# Antibody Variants Against an Archaeal Riboflavin Kinase

The target is riboflavin kinase from unclassified Candidatus Altiarchaeales, possibly one domain of it.

Target sequence: MGVKIKGVVIPGFNRGAGYVRAYRDKFKDKLGFEPFEGTLNIKLEEGDMEKVKQKISVNIGGFERDGREFGGVGCVPVRVEGIDCCAILPEKSRHKDVVEIIHPFNLSEKLGLRNGDMVEINL

Starting antibody Fv, numbered sequentially along each chain: VH: QVQLVQSGAEVKKPGASVKLSCKASGFTLDDYDISWVRQAPGQGLEWMGEIFNDYGVPNYAQKFQGRVTITADTSTSTAYMELSSLRSEDTAVYYCAREYERIDKENPTLLIQYFDSWGQGTLVTVSS VL: DIQMTQSPSSLSASVGDKVTITCHASQGNISLLAWYQQKPGKAPKPLIYATSKLESGVPSRFSGGGSGADYTLTISSLQPEDFATYYCQQSSGDTWTFGQGTKVEIK

Structure prediction before any mutation:
């Protein structure tokens, strides 16, 4: 039985498609899917990010490609509004209360989500 | 206090490359993204690109794609910008700037974005 | 890409005058706008963020406003230290874009 948390859909931190693209082959190898180049961003309530971190079950170690170093990423299988997807957590996290969700399809379009909508995340 | 201290002025010949540094203090470089902006003499501000320091991934303005390389070494709190195949029109002052990007506390659908701290600028002169 | 056009390109005004600078976006639905002041030989300095919020330490004579495609910076009573060039800046989409600048000269 997983943990249920709620959050608010928020705008992306500007340029998320680029880093999803940069990790594409690592996500495919470790998670078994090629993500849509973008993230669903959800602001969590205080304390809920720690619950997500405790559910990390897949780790992408830091790596080098073309002379550039990329940071490590923790991955958490989650279910958002009935759809299986994955939360990603960079090891060098910039915002401790926002979780980024990836999936093969654009989740906000598939679920009809808008900024400000409340969503449930099942860990 | 937040500071960005840039490397010194450079004089280059056409066809050369230049690599500038931007040393951050008063904040953790991992927590903020860094942009590079240039200003030719008598001209306005022109955004060149940025680096997302939590992932190590850059994003470049289309005009500079293929000539610019932006990197960061978070262990030394330093961002870098390298511009190759220099031309006389690349003569400019080059700034690094810290990006402020936060969700508005009163309206969580609004993303506040601007450059809240700037380096002092580095003059790069390209002449034959 | 969104183009930002400032008006006027330059202006002259006396100490105590009200000055209004406009910034027009080539597309509507600009998110939030910032304004910067730049004095000769110096880096730009943030004045206004989120369209209307004053950066810490900025005098209350500065104000910002607007929505959609049209934004303003107002200096309610121009002071000698306000001689500078002013830039608007937006960040919608994948890139950061500046206006071309407005030079404010004091008569």
């Amino acid at each position: 039985m997983g943990v249920k948390i709620k959050g608010v859909v928020i705008p992306g931190f500007n340029r998320g498609a680029g880093y999803v693209r940069a990790y594409r082959d690592k996500f495919k190898d470790k998670l078994g899917f090629e993500p849509f180049e973008g993230t669903l961003n959800i602001k969590l309530e205080e304390g809920d990010m720690e619950k997500v971190k405790q559910k990390i079950s897949v780790n992408i170690g830091g790596f080098e490609r073309d002379g550039r170093e990329f940071g490590g990423v923790g991955c958490v299988p989650v279910r958002v509004e009935g759809i299986d997807c994955c939360a990603i957590l960079p090891e060098k996290s910039r915002h401790k209360d926002v979780v980024e969700i990836i999936h093969p399809f654009n989740l906000s379009e598939k679920l009809g989500l808008r900024n400000g909508d409340m969503v449930e995340i099942n860990l | 206090q937040v500071q960005l201290v840039q490397s010194g002025a450079e004089v280059k010949k056409p066809g050369a490359s230049v690599k500038l540094s931007c040393k951050a203090s008063g904040f953790t470089l991992d927590d903020y993204d860094i942009s590079w902006v240039r200003q030719a003499p008598g001209q306005g501000l022109e955004w060149m690109g940025e680096i997302f320091n939590d992932y190590g991934v850059p994003n470049y303005a289309q005009k500079f794609q293929g000539r610019v390389t932006i990197t960061a070494d978070t262990s030394t709190s330093t961002a870098y910008m390298e511009l190759s195949s220099l031309r006389s029109e690349d003569t400019a002052v080059y700034y690094c700037a810290r990006e402020y990007e936060r969700i508005d506390k009163e309206n969580p659908t609004l993303l506040i974005q601007y450059f809240d701290s700037w380096g002092q600028g580095t003059l790069v002169t390209v002449s034959s | 890409d969104i183009q930002m056009t400032q008006s006027p390109s330059s202006l002259s005004a006396s100490v105590g005058d009200k000055v209004t600078i406009t910034c027009h976006a080539s597309q509507g639905n600009i998110s939030l706008l910032a304004w910067y002041q730049q004095k000769p030989g110096k880096a730009p300095k943030p004045l206004i963020y989120a369209t209307s919020k004053l950066e810490s330490g900025v005098p209350s004579r500065f104000s910002g406003g607007g929505s959609g495609a049209d934004y303003t910076l107002t200096i309610s009573s121009l002071q000698p230290e306000d001689f500078a060039t002013y830039y608007c800046q937006q960040s919608s989409g994948d890139t950061w874009t500046f206006g071309q600048g407005t030079k404010v000269e004091i008569k």

All structures and outcomes below are model predictions, plausible but never checked by experiment.

## Mutant 1

Heavy-chain I51T, Y55D and P58N, all in CDR-H2, are computed to be strongly unfavorable. Heavy-chain Y55 lies against target Y19, Y23, V73 and P90 and hydrogen-bonds to target E100, whereas the short aspartate keeps only Y19. The other two swaps add hydrogen bonds to target R68, apparently too little compensation. The starting antibody remains the working design.

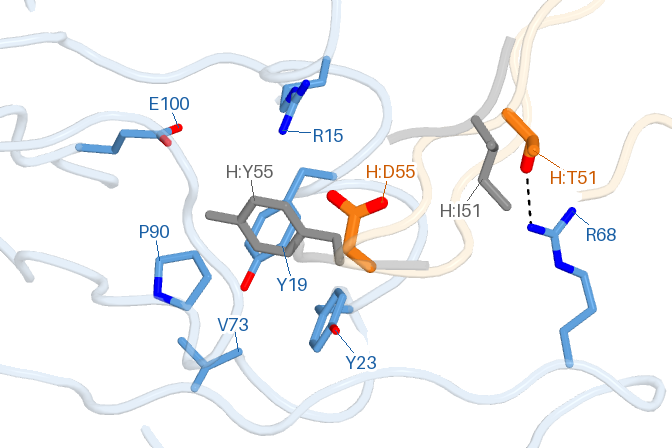
Heavy-chain Y55D and I51T near target Y19, Y23 and R68, with old side chains gray, new ones orange and target residues blue. Only one of the repeated predictions is pictured each time, with dashes for its possible hydrogen bonds; the text goes by what most predictions agree on, which may be fewer bonds.

## Mutant 2

With heavy-chain R102G and K105D and light-chain I30N and D94G, the modelled interface improves. Only light-chain N30, in CDR-L1, makes a steady contact, against target P11. The antibody also shifts, and heavy-chain D30 and D31 gain backbone hydrogen bonds to target R94. No swap can be credited individually, and all four enter the working design.

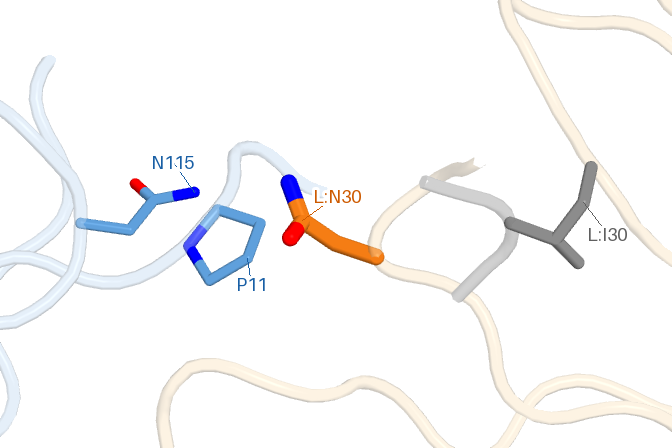
Light-chain I30N beside target P11 and N115, with the old binder laid onto the new pose.

## Mutant 3

Heavy-chain D30E, in CDR-H1, leaves the score essentially level. The longer acid preserves both the salt bridge to target K92 and the backbone hydrogen bond to target R94. The working design keeps aspartate.

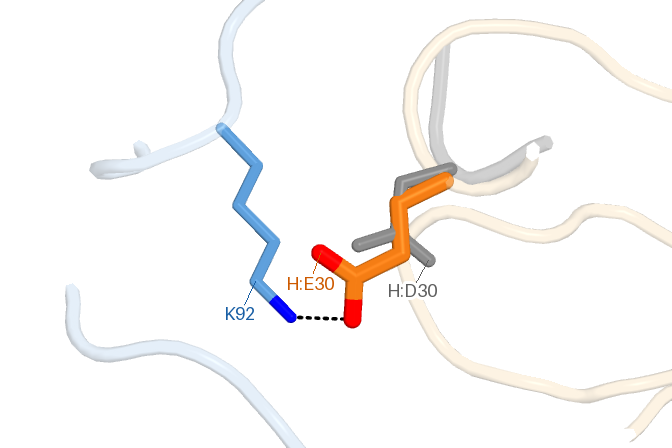
Heavy-chain D30E beside target K92.

## Mutant 4

The mutant combining heavy-chain D30N and Q113V with light-chain N30F is far inferior by the score. Heavy-chain position 30 loses its bonds to target K92 and R94. In CDR-H3, valine cannot reproduce glutamine's hydrogen bond to target N14, while the light-chain phenylalanine still rests on target P11. Either polar loss could contribute.

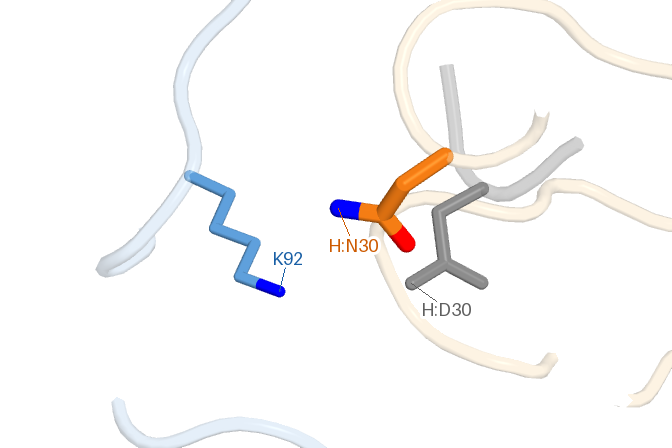
Heavy-chain D30N beside target K92.

## Mutant 5

Heavy-chain D30Y, D54S and T109N make the modelled interface deteriorate sharply, and the antibody can no longer be placed reliably. In the working design, heavy-chain D54 pairs with target R15 and R94, and heavy-chain D30 with target K92. Removing both acids from this basic patch is a plausible cause, although heavy-chain T109, against target N115, changes too.

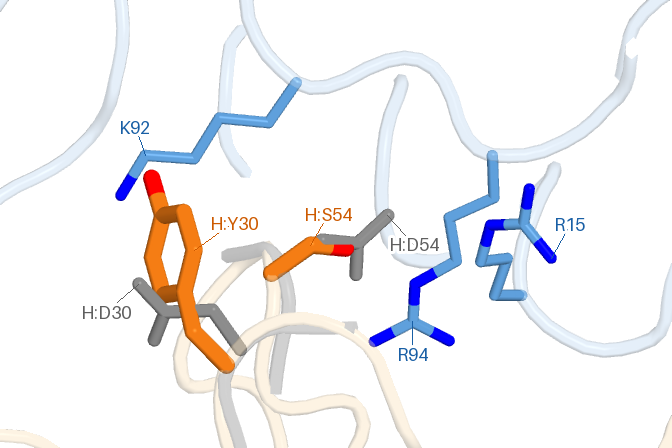
Heavy-chain D54S and D30Y near target R15, K92 and R94, with the mutant laid onto the earlier pose.

## Mutant 6

Heavy-chain Y32E, D33W, E101H and Q113N are computed to be highly unfavorable, leaving the binding mode uncertain. The swaps replace heavy-chain D33, which forms a salt bridge with target R94, and heavy-chain E101 and Q113, which hydrogen-bond to target N14. These polar links may help fix the antibody's orientation.

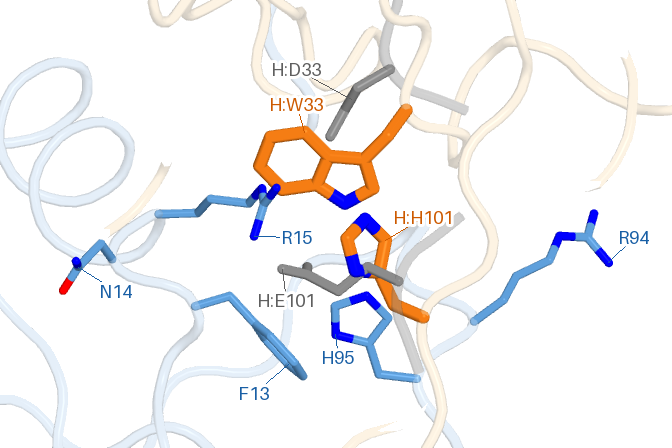
Heavy-chain E101H and D33W near target F13, N14, R15 and R94.

## Mutant 7

Heavy-chain Y55R alone is markedly inferior by the score and yields no dependable placement. In the working design, the tyrosine covers target R15, G18, Y19 and A22 on a helix, plus target F70, and hydrogen-bonds to the helix backbone. Arginine probably suits this largely nonpolar surface poorly and may be repelled by target R15.

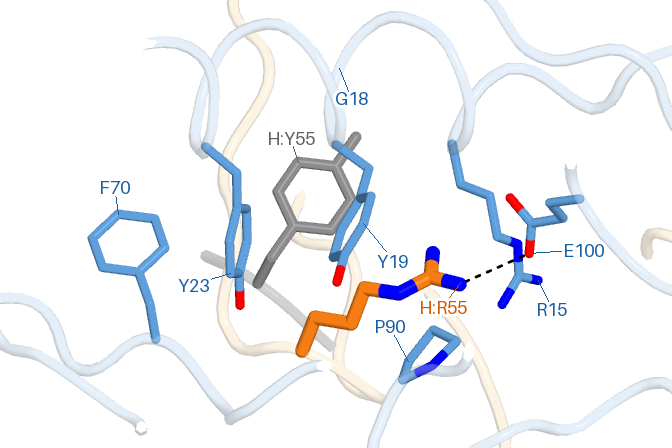
Heavy-chain Y55R near target R15, G18, Y19 and F70.

## Mutant 8

Under heavy-chain Y32N, D33S and G56K, the modelled interface deteriorates greatly. The lysine gains a salt bridge to target E69, but the serine gives up one to target R94. Heavy-chain D30 also loses its backbone bond to that arginine, suggesting that the new ion pair cannot offset a looser hold on it.

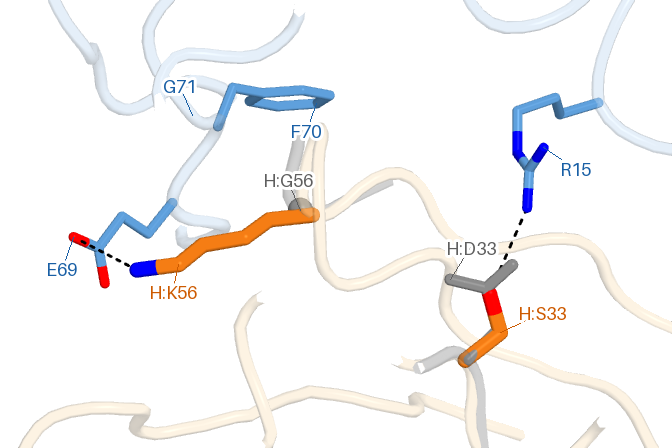
Heavy-chain G56K and D33S near target R15, E69 and F70, with the old binder laid onto the new pose.

## Mutant 9

Heavy-chain D30P is computed to be about neutral. Proline forfeits the salt bridge to target K92 but retains the backbone hydrogen bond to target R94. The charge therefore seems dispensable, and the backbone bond, shared by aspartate, glutamate and proline but lost with asparagine, may matter more. The working design is unchanged.

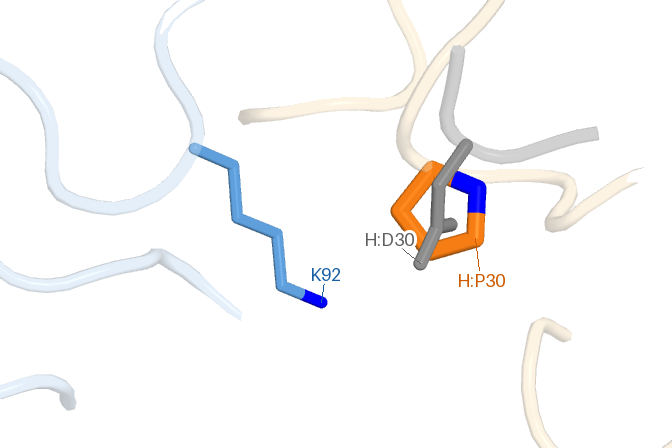
Heavy-chain D30P beside target K92.

## Mutant 10

Heavy-chain N53W, Y55F and P108V with light-chain S91G give a far inferior score. The antibody shifts, and the phenylalanine meets target Y19 and Y23 without tyrosine's hydrogen bonds. Heavy-chain position 53 loses its backbone bond to target R68, light-chain position 91 its bond to target N14, and heavy-chain D30 and D31 theirs to target R94. The losses are too widespread to assign to one swap.

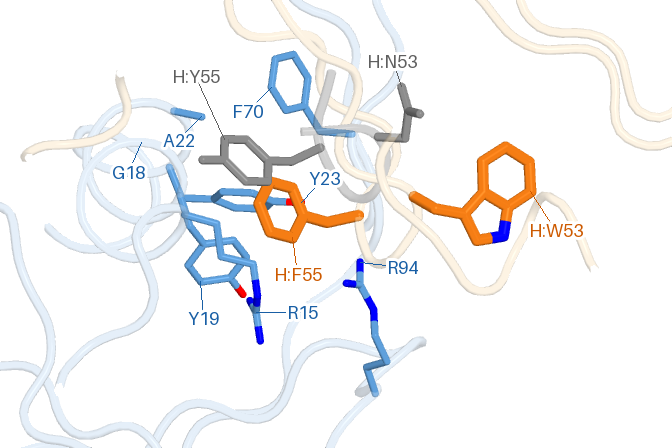
Heavy-chain Y55F and N53W near target Y19, Y23 and R94.

## Mutant 11

Heavy-chain Y32E, Y55E and P108F are computed to be very unfavorable. The glutamate at 55 still reaches target Y19 and F70 but leaves target R15, G18 and A22, so a charge probably substitutes poorly for the ring. The new CDR-H3 phenylalanine meets target V8 without rescuing the mutant.

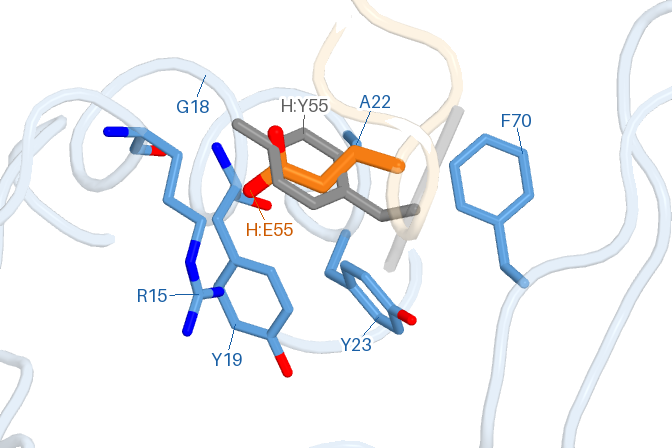
Heavy-chain Y55E near target G18, Y19, A22 and F70.

## Mutant 12

With heavy-chain Y55N, the modelled interface deteriorates, though less than with arginine. Asparagine retains contact with target Y19 and F70 but loses the rest of the helix and both hydrogen bonds to its backbone. A small polar side chain appears to cover too little of this surface.

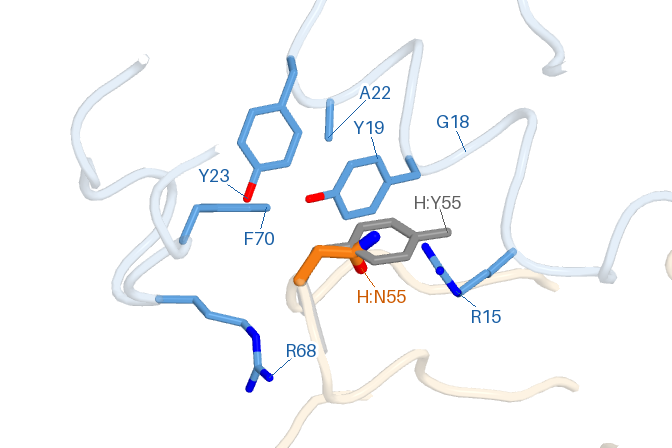
Heavy-chain Y55N near target G18, Y19, A22 and F70.

## Mutant 13

Heavy-chain F52Y and G56T with light-chain S91R and W96N score as greatly inferior, and the model finds no convincing arrangement. In the working design, heavy-chain F52 lies against target N14 and R15, and light-chain S91 hydrogen-bonds to that asparagine. Larger side chains might crowd this loop, but the cause is unresolved.

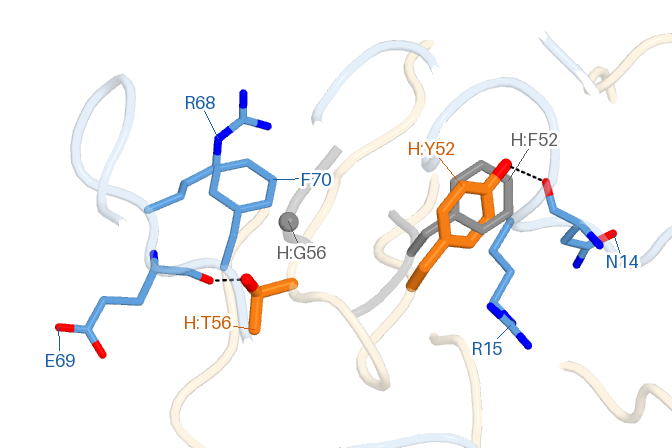
Heavy-chain F52Y and G56T near target N14, R15 and R68.

## Mutant 14

Heavy-chain T109A, in CDR-H3, is computed to be favorable. Alanine still sits against target N115, while heavy-chain D105 gains a salt bridge to target K43, heavy-chain P108 meets target V8, and light-chain N30 hydrogen-bonds to target N115. The smaller side chain probably lets the loop settle closer. This swap joins the working design.

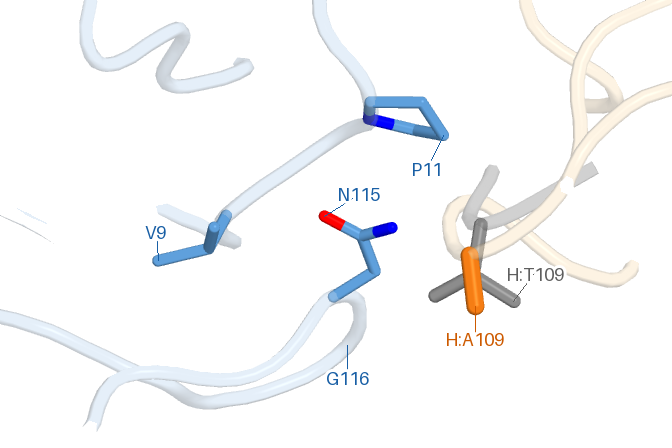
Heavy-chain T109A near target V9, P11, N115 and G116.

## Mutant 15

Heavy-chain Y55S, V57W and I103Q cause the modelled interface to deteriorate severely. Serine only grazes the helix, tryptophan trades target F70 for target G18 and R21, and glutamine loses isoleucine's close fit against target I10. Salt bridges to target R94 and K43 also disappear. Polar swaps at two nonpolar contacts are a likely part of the cost.

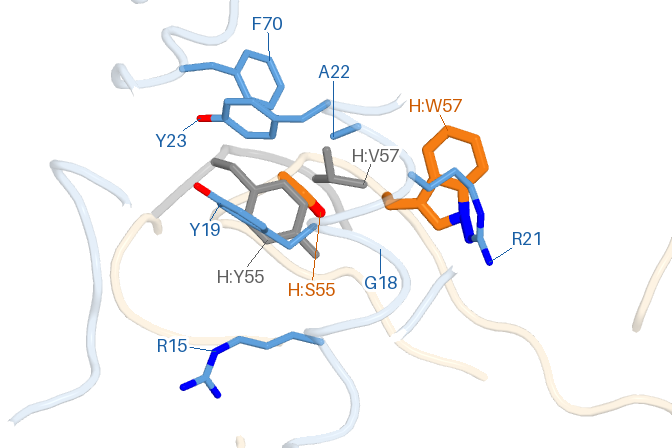
Heavy-chain Y55S and V57W near target G18, Y19, R21 and F70.

## Mutant 16

The mutant carrying heavy-chain D30P, Y55I and G56Y is superior by the score. Proline keeps the backbone bond to target R94. Isoleucine covers target G18, Y19 and A22 without hydrogen bonds, while the new tyrosine lies against target R68 and F70 and bonds to the backbone of target E69. The two CDR-H2 residues appear to divide the helix and neighboring strand between them, although neither is tested alone. All three swaps enter the working design.

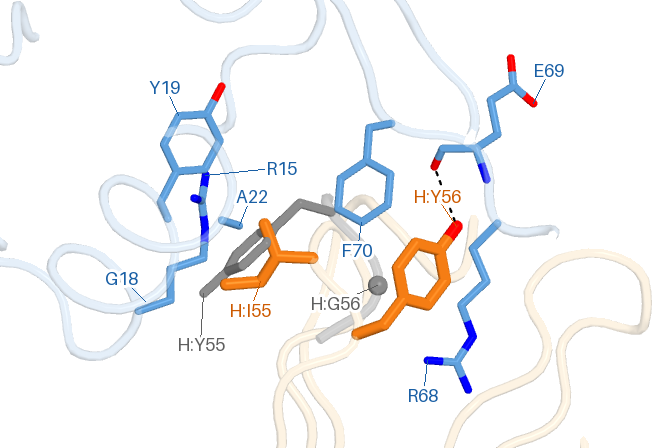
Heavy-chain Y55I and G56Y near target G18, Y19, A22, R68, E69 and F70.

## What the target asks of a binder

The best design overall is mutant 16, far superior to the start by the score and with a confidently predicted interface. It carries heavy-chain D30P, Y55I, G56Y, R102G, K105D and T109A, and light-chain I30N and D94G.

Final sequence: VH: QVQLVQSGAEVKKPGASVKLSCKASGFTLPDYDISWVRQAPGQGLEWMGEIFNDIYVPNYAQKFQGRVTITADTSTSTAYMELSSLRSEDTAVYYCAREYEGIDDENPALLIQYFDSWGQGTLVTVSS VL: DIQMTQSPSSLSASVGDKVTITCHASQGNNSLLAWYQQKPGKAPKPLIYATSKLESGVPSRFSGGGSGADYTLTISSLQPEDFATYYCQQSSGGTWTFGQGTKVEIK

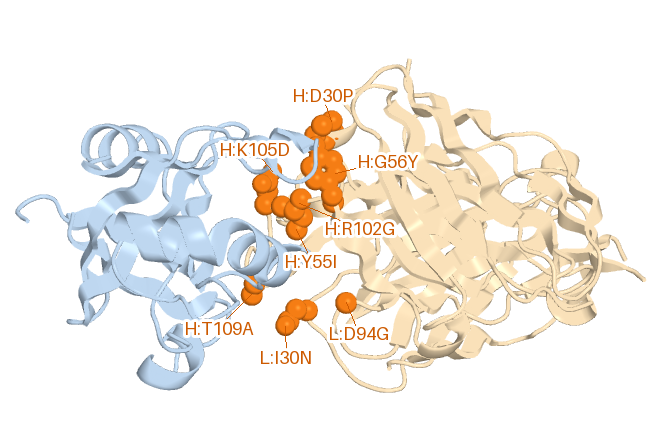
The final complex, with the target pale blue, the binder pale orange and side chains that differ from the start as orange spheres.

The predictions favor acids at heavy-chain 33 and 54, facing the basic patch of target R15 and R94. Backbone bonds from heavy-chain 30 and 31 also hold that second arginine, with aspartate, glutamate or proline acceptable at 30. Around target N14, the favored designs keep hydrogen bonds from heavy-chain E101 and Q113 and light-chain S91, with heavy-chain F52 alongside.

Nonpolar coverage is favored on the helix at target G18, Y19 and A22, supplied by tyrosine at heavy-chain 55 or by isoleucine there with tyrosine at 56. Heavy-chain I103 and L111 likewise cover target I10, P11 and F13. Near target N115, the model prefers a small alanine at heavy-chain 109, accompanied by a hydrogen bond from light-chain N30.

The predictions argue most directly against charged or small polar residues at heavy-chain 55. They also discourage removing the partners of target R94 and N14, although that evidence comes only from combined swaps.